# Fitting a minibinder to a PucR family regulator

The starting design is a 71-residue helical minibinder. Its second and third helices lie against helical and strand surfaces of the target, a PucR family transcriptional regulator from Nocardioides faecalis, possibly just one domain of it.

Target: MPPTFARIRRDLGRLLAGDGSLATAAVPGEAGQLREVLVVPLTVRSHTADDAEIRLLIEATVSHAHGGRIDRAELERIALGVVVPAAAAWVRRHPLSELQTAIDANPTLPAVEETARDQVAALGGDLVALTLVAGEHLLLSPSAEVIDGAR

Starting design: SENFFEFLKSKAKALAKESIEKAEEFLESLTSMLEERAKEGEISKREQRKIAFLLLRILDIVEEAKREQQQ

A model of the two together, with the target as the first chain:
Amino acid sequence: MPPTFARIRRDLGRLLAGDGSLATAAVPGEAGQLREVLVVPLTVRSHTADDAEIRLLIEATVSHAHGGRIDRAELERIALGVVVPAAAAWVRRHPLSELQTAIDANPTLPAVEETARDQVAALGGDLVALTLVAGEHLLLSPSAEVIDGAR
Amino acid sequence: SENFFEFLKSKAKALAKESIEKAEEFLESLTSMLEERAKEGEISKREQRKIAFLLLRILDIVEEAKREQQQ
Repeated sequence: MPPTFARIRRDLGRLLAGDGSLATAAVPGEAGQLREVLVVPLTVRSHTADDAEIRLLIEATVSHAHGGRIDRAELERIALGVVVPAAAAWVRRHPLSELQTAIDANPTLPAVEETARDQVAALGGDLVALTLVAGEHLLLSPSAEVIDGAR
Repeated sequence: SENFFEFLKSKAKALAKESIEKAEEFLESLTSMLEERAKEGEISKREQRKIAFLLLRILDIVEEAKREQQQ
């Protein structure tokens, strides 16, 4: 039997990871028209400008710029290669308090979406939406928890 | 809700201080429950991923507590 922590981590990793989900979205400017989109879950780990570790679970909704049948592998690769670095860079440029304020104000992460949109388009994709599913800035070092407790 | 996840994290921390084994049992039970609900279609994929994401963070906290107690 593998150790208990390793088993739990493996099981949770399987439940967190997974293929993107097919969905439909309205075509901008064409009433009643729908297109296929892929909702891609992305995990981002980065440090804020004030050196706090933050982890985000983001869903990127993407499609092909040219339309047509969804190529899952291509769209997942585009989302991973563009949105994760854009989100990580956004985290690095801001202190934790500003990130928390921005997330509370608008969980669609508009600064990240603006940065990522052109690059997704350059790769033949269309970034339809971003949404923050969960944010965790609570991977505190054991020293940080001890300091809080000592107060 | 967010408050519920903060409750789970706080409980895991408290259990880890009492006994790492109890914190492990707690996380294993939550993981098993998540798997069952996902298999039966009782939660959406977004909810499944969100809960797994949180539990992985709580697992990191418990593992760190274990490392500190073994030093």

All structures and binding outcomes here are computed, not measured. Each mutant is built from, and compared with, the best design so far. Mutated residues always belong to the binder, and the residues they touch to the target.

## Helix 3 and the target's helical face

Problem: A mutant has phenylalanine in place of Leu34, valine in place of Ala52, glutamine in place of Arg57 and leucine in place of Glu63. The originals touch, respectively, target Leu15; Leu15 and Leu16; Arg55, Glu136 and Leu139; and Phe5 and Arg9. Which way does predicted binding move?

Solution: Sharply downward. The binder shifts, bringing Phe34 to target Phe5 and Val52 to Ile8. Gln57 only grazes the target and Leu63 loses steady contact, but no single mutation can be blamed.

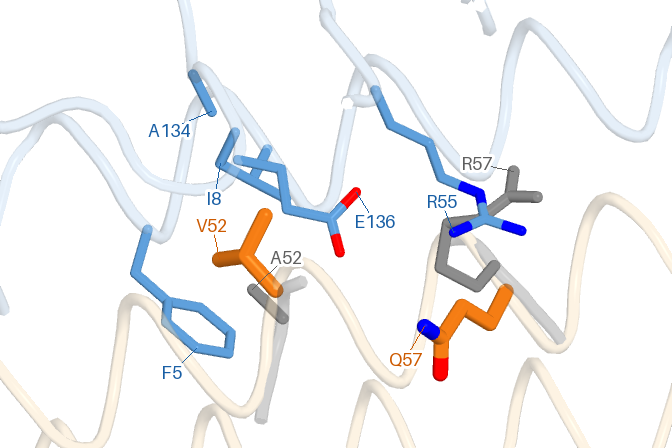
Gln57 and Val52 near target Phe5, Ile8, Arg55 and Glu136, with the old binder overlaid (old side chains gray, new orange, target blue). Only one of the repeated predictions is pictured each time, with dashes for its possible hydrogen bonds; the discussion ignores those that don't recur across predictions.

Problem: Ala52 rests on target Leu15 and Leu16. How does glutamine in its place change predicted affinity?

Solution: It lowers it. Gln52 touches both leucines, but the binder moves and its Gln48 leaves target Leu15. This greasy spot probably suits a small side chain.

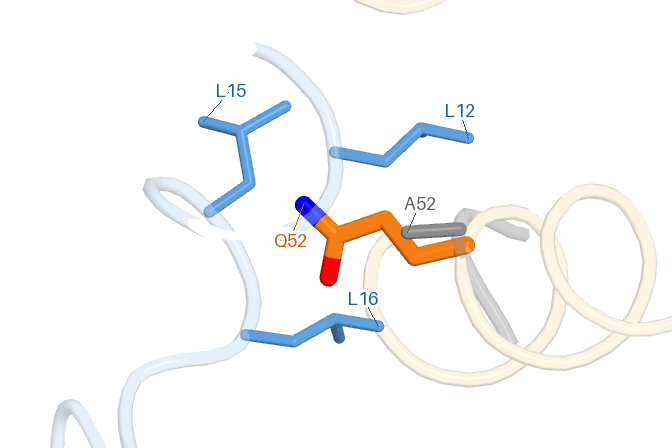
Glutamine in place of Ala52, with target Leu12, Leu15 and Leu16.

Problem: Take leucine in place of Arg49, valine in place of Ala52, histidine in place of Ile61 and tryptophan in place of Glu63. Arg49 touches target Leu16, Pro41 and the Asp19 backbone, Ala52 the two leucines, and Glu63 Phe5 and Arg9; Ile61 has no steady partner. Should this set be avoided?

Solution: Yes, predicted binding drops steeply. No reliable placement emerges, so contacts cannot explain why.

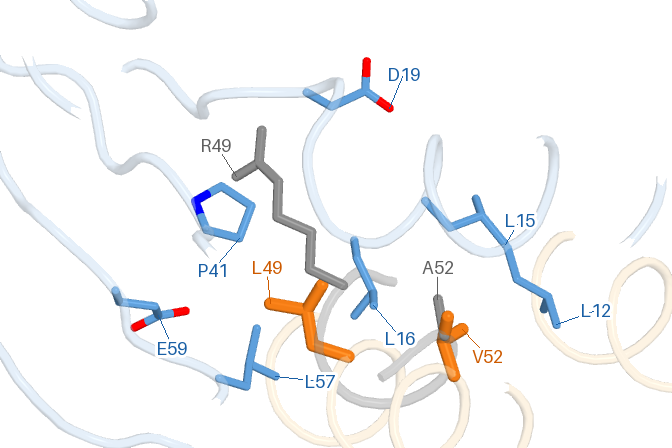
Leu49 and Val52, with target Leu15, Leu16, Asp19 and Pro41.

## The target's strands and flanking patches

Problem: Consider isoleucine in place of both Glu24 and Lys50, aspartate in place of Glu28 and lysine in place of Arg57. Glu24 touches target Thr4 and Phe5, Lys50 Val133, Glu28 Arg7 and Ile8, and Arg57 Arg55, Glu136 and Leu139. Is this a predicted gain or loss?

Solution: A loss. Ile24 reaches target Pro3, Ile50 keeps Val133 and Lys57 forms a salt bridge with Glu136. Asp28, however, sits near target Asp11, and repulsion may contribute.

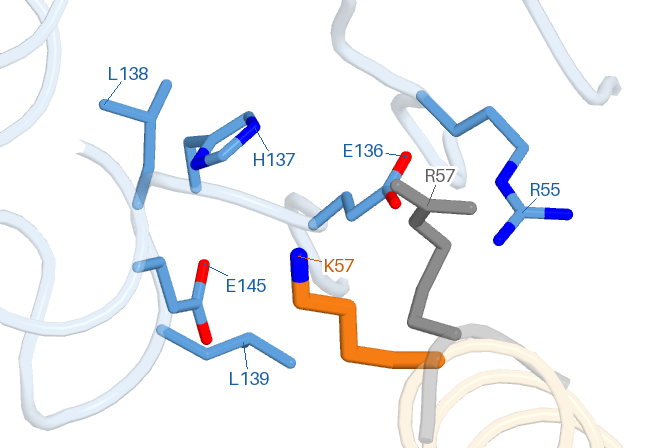
Lysine in place of Arg57, with target Arg55, Glu136 and Leu139.

Problem: Arg49 lies on target Leu16 and Pro41 and hydrogen-bonds to the Asp19 backbone. With tryptophan in its place, should we expect improvement?

Solution: Yes, and this becomes the best design so far. Trp49 gives up the hydrogen bond but adds target Ser21, Val39 and Glu59. Its broad ring probably covers this largely nonpolar patch more fully.

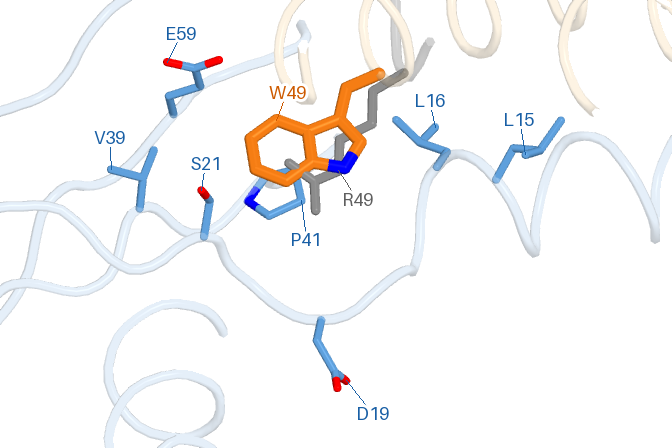
Tryptophan in place of Arg49, with target Leu16, Ser21, Val39, Pro41 and Glu59.

Problem: Lys50 touches target Val133, while Glu63 touches Phe5 and pairs with Arg9. In which direction do glutamate in place of Lys50 and leucine in place of Glu63 push predicted binding?

Solution: Far downward, with no dependable bound arrangement. Every mutant lacking Glu63 fares badly, suggesting its salt bridge matters, though it never changes alone.

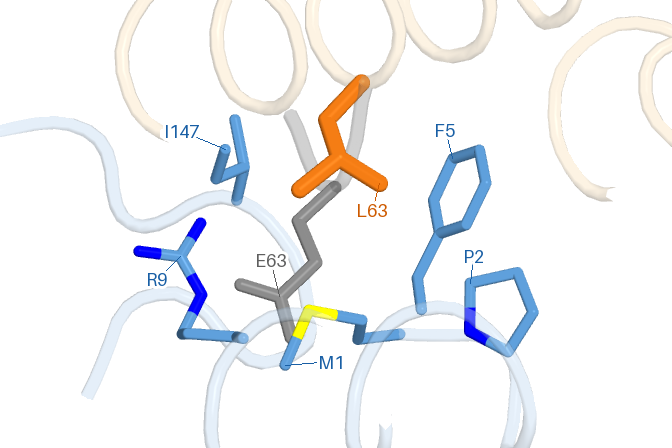
Leucine in place of Glu63, with target Phe5 and Arg9.

Problem: A mutant has methionine in place of Lys13, histidine in place of Leu27, aspartate in place of Leu54 and alanine in place of Leu59. Lys13 has no steady partner, Leu27 grazes target Ile8, Leu54 grazes Glu136, and Leu59 packs against Phe5, Ile8 and Arg9. How does affinity change?

Solution: It is predicted to fall greatly. His27 reaches target Phe5, but Ala59 loses Ile8 and Asp54 holds nothing. Thinner packing and an acid near target Glu136 are plausible causes.

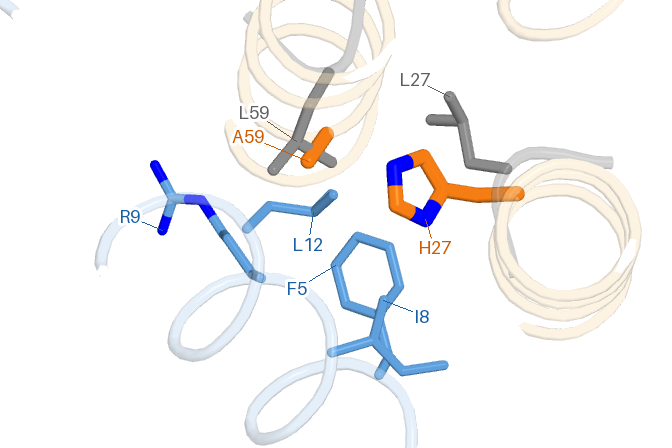
Ala59 and His27, with target Phe5, Ile8, Arg9 and Leu12.

Problem: Leu54 brushes target Glu136, and Arg57 now lies against Glu136 and Leu138. Should arginine in place of Leu54, with asparagine in place of Arg57, be avoided?

Solution: No, predicted binding rises, and both mutations carry forward. Arg54 pairs with target Glu136 and hydrogen-bonds to the Gly135 backbone, while Asn57 hydrogen-bonds to Arg55. The positive charge seems better placed at 54, though neither mutation is tested alone.

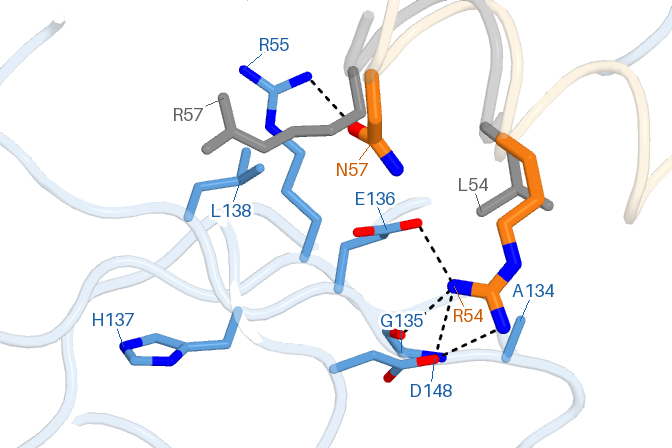
Arg54 and Asn57, with target Arg55, Gly135 and Glu136.

## Helix 2

Problem: Take alanine in place of Lys13, aspartate in place of Glu28, valine in place of Leu34 and leucine in place of Ala38. Lys13 lacks a partner, Glu28 meets target Arg7 and Ile8, Leu34 rests on Leu15, and Ala38 skims it. Would binding gain or lose?

Solution: A loss is predicted. Asp28 keeps its partners and Leu38 still only skims, but the shorter Val34 no longer reaches target Leu15, which may explain the decline.

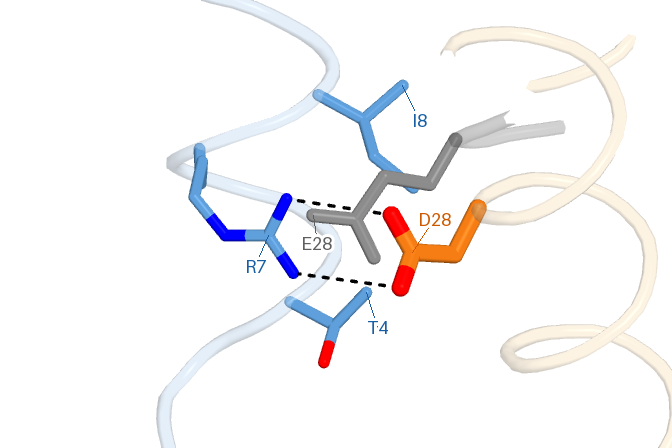
Aspartate in place of Glu28, with target Thr4, Arg7 and Ile8.

Problem: Ser32 makes no lasting target contact. If we introduced lysine in its place, should we expect improvement?

Solution: No, expect no meaningful change. Lys32 also finds no partner, and is not kept.

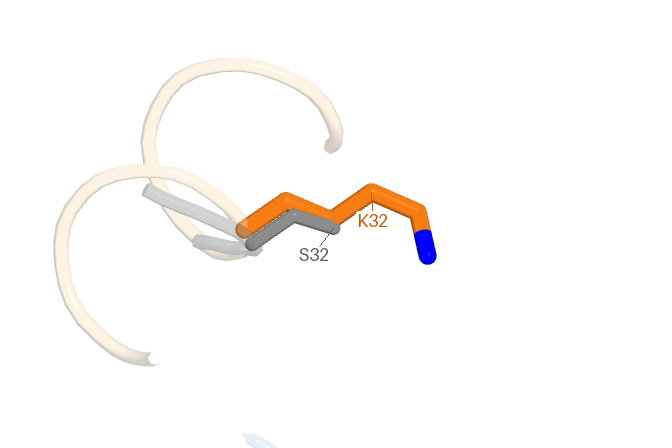
Lysine in place of Ser32, with no target residue near enough to draw.

## The center and rims of the interface

Problem: Phe53 nestles among target Leu16, Thr43, Arg55, Leu56, Leu57, Ala134 and Gly135. Asp60 pairs with target Arg9 and Arg55. Where does isoleucine in place of both push predicted binding?

Solution: Steeply downward, and the complex cannot be modelled with confidence. Losing the ring, the charge or both could be responsible.

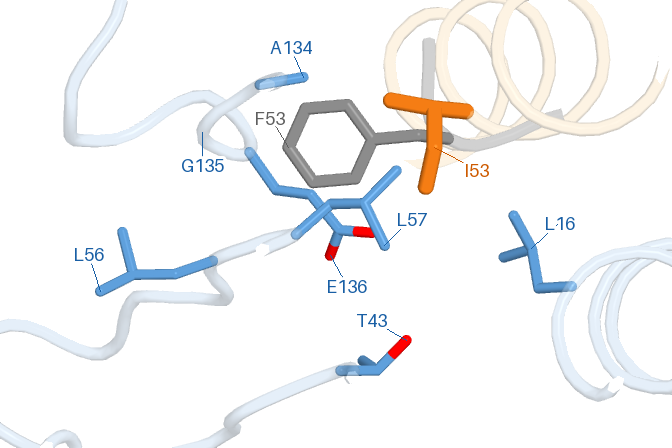
Isoleucine in place of Phe53, with target Leu16, Thr43, Leu56, Leu57 and Ala134.

Problem: Consider isoleucine in place of Lys9, methionine in place of Leu27, leucine in place of Arg46 and glutamine in place of Glu68. Lys9 pairs with target Glu136, Leu27 grazes Ile8, Arg46 touches Val133 and pairs with Glu59, and Glu68 has no partner. What happens to affinity?

Solution: It probably falls a long way. Met27 packs against target Ile8 and Leu46 keeps Val133, but both salt bridges disappear, a likely cost.

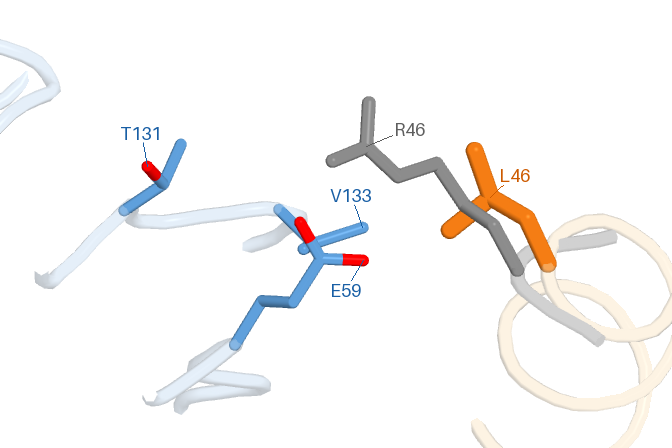
Leucine in place of Arg46, with target Glu59, Thr131 and Val133.

Problem: Lys45 brushes target Asp19 and Ser21, while Gln48 touches Leu15 and hydrogen-bonds to its backbone. Should methionine in place of Lys45, with histidine in place of Gln48, be avoided?

Solution: Yes, predicted binding drops heavily. Met45 only brushes target Ser21, and His48 touches Leu15 without the hydrogen bond. Helix 2 also loses packing, so that bond may help seat the binder.

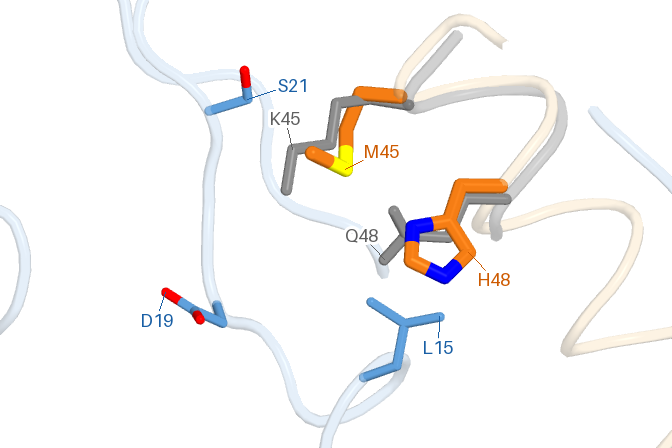
His48 and Met45, with target Leu15, Asp19 and Ser21.

Problem: A mutant has alanine in place of both Glu2 and Arg46, phenylalanine in place of Leu34 and tyrosine in place of Phe53. Glu2 lacks a partner, Arg46 holds target Glu59 and Val133, Leu34 touches Leu15, and Phe53 sits among Leu16 and the strands. Is this a gain or a loss?

Solution: A large predicted loss. Phe34 keeps target Leu15, and Tyr53 adds backbone hydrogen bonds to Arg55 and Glu136. Ala46 forfeits the salt bridge, however, so tyrosine need not be at fault.

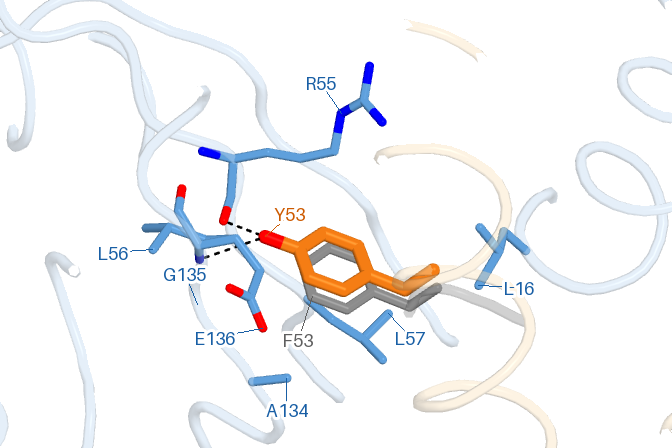
Tyrosine in place of Phe53, with target Leu16, Arg55, Leu57 and Glu136.

Problem: Take leucine in place of Glu24, methionine in place of Leu55, glycine in place of Asn57 and glutamate in place of Lys66. Glu24 and Lys66 touch target Phe5, Leu55 touches Leu12, and Asn57 meets Arg55 and Glu136. Should we expect improvement?

Solution: Yes, predicted binding improves, and all four carry forward. Leu24 spreads across target Pro3, Thr4, Phe5 and Ile8, plausibly burying more nonpolar surface, although the credit cannot be divided. Met55 and Glu66 keep the old partners. Gly57 makes little contact and binder Lys9 loses its salt bridge, so neither earlier interaction looks essential.

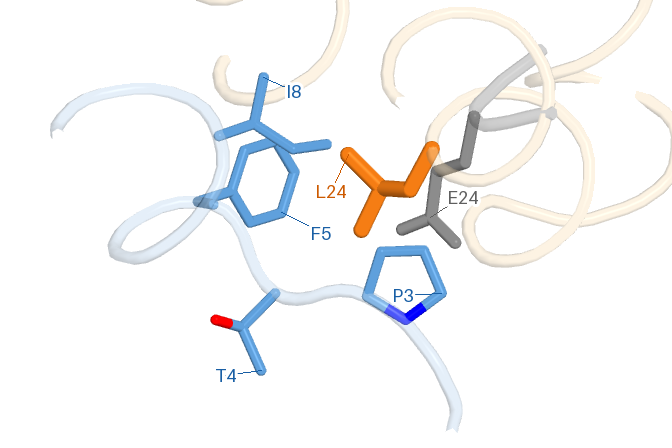
Leucine in place of Glu24, with target Pro3, Thr4, Phe5 and Ile8.

Problem: Glu2 has no partner, and Arg46 holds target Glu59 and Val133. Which way do lysine in place of Glu2 and asparagine in place of Arg46 push predicted binding?

Solution: Downward. Lys2 makes no steady contact, while Asn46 hydrogen-bonds to target Glu59 and loses Val133. A short, neutral side chain probably cannot replace arginine's reach and charge.

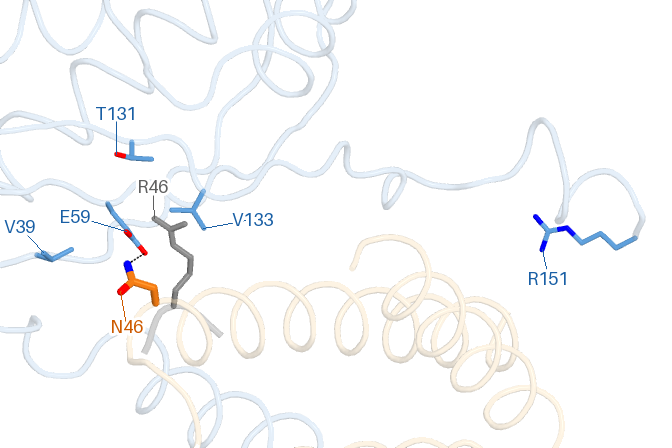
Asparagine in place of Arg46, with target Glu59 and Val133.

## What the target wants

The best design overall carries Leu24, Trp49, Arg54, Met55, Gly57 and Glu66, and is predicted to bind far better than the start.

Final design: SENFFEFLKSKAKALAKESIEKALEFLESLTSMLEERAKEGEISKREQWKIAFRMLGILDIVEEAEREQQQ

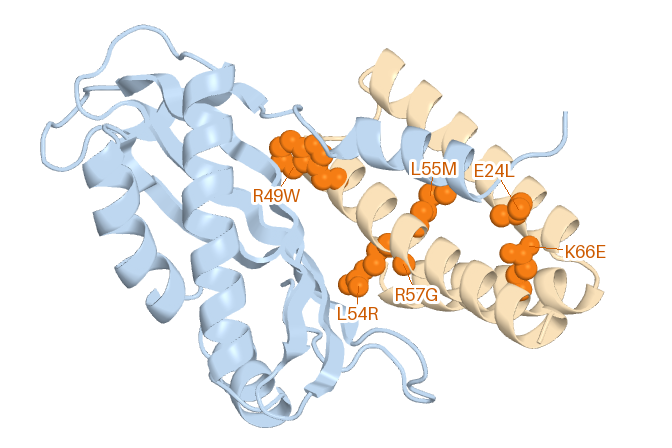
The final complex, with the target pale blue, the binder pale orange and the mutated side chains as orange spheres.

The predictions favor aromatic rings at binder positions 49 and 53: tryptophan over target Val39 and Pro41, and phenylalanine against the neighboring strands. They favor leucines at 24, 34 and 59 and methionine or leucine at 55, covering the target's Phe5, Ile8, Leu12 and Leu15.

Around that packing, the favored polar pairs are binder Arg46 with target Glu59, Arg54 with Glu136, Glu28 with Arg7, Asp60 and Glu63 with Arg9, and Gln48 with the Leu15 backbone. Most of this evidence comes from combined mutations. The predictions argue against enlarging binder Ala52, shrinking Leu34 or Leu59, and removing the charge at 46, 60 or 63.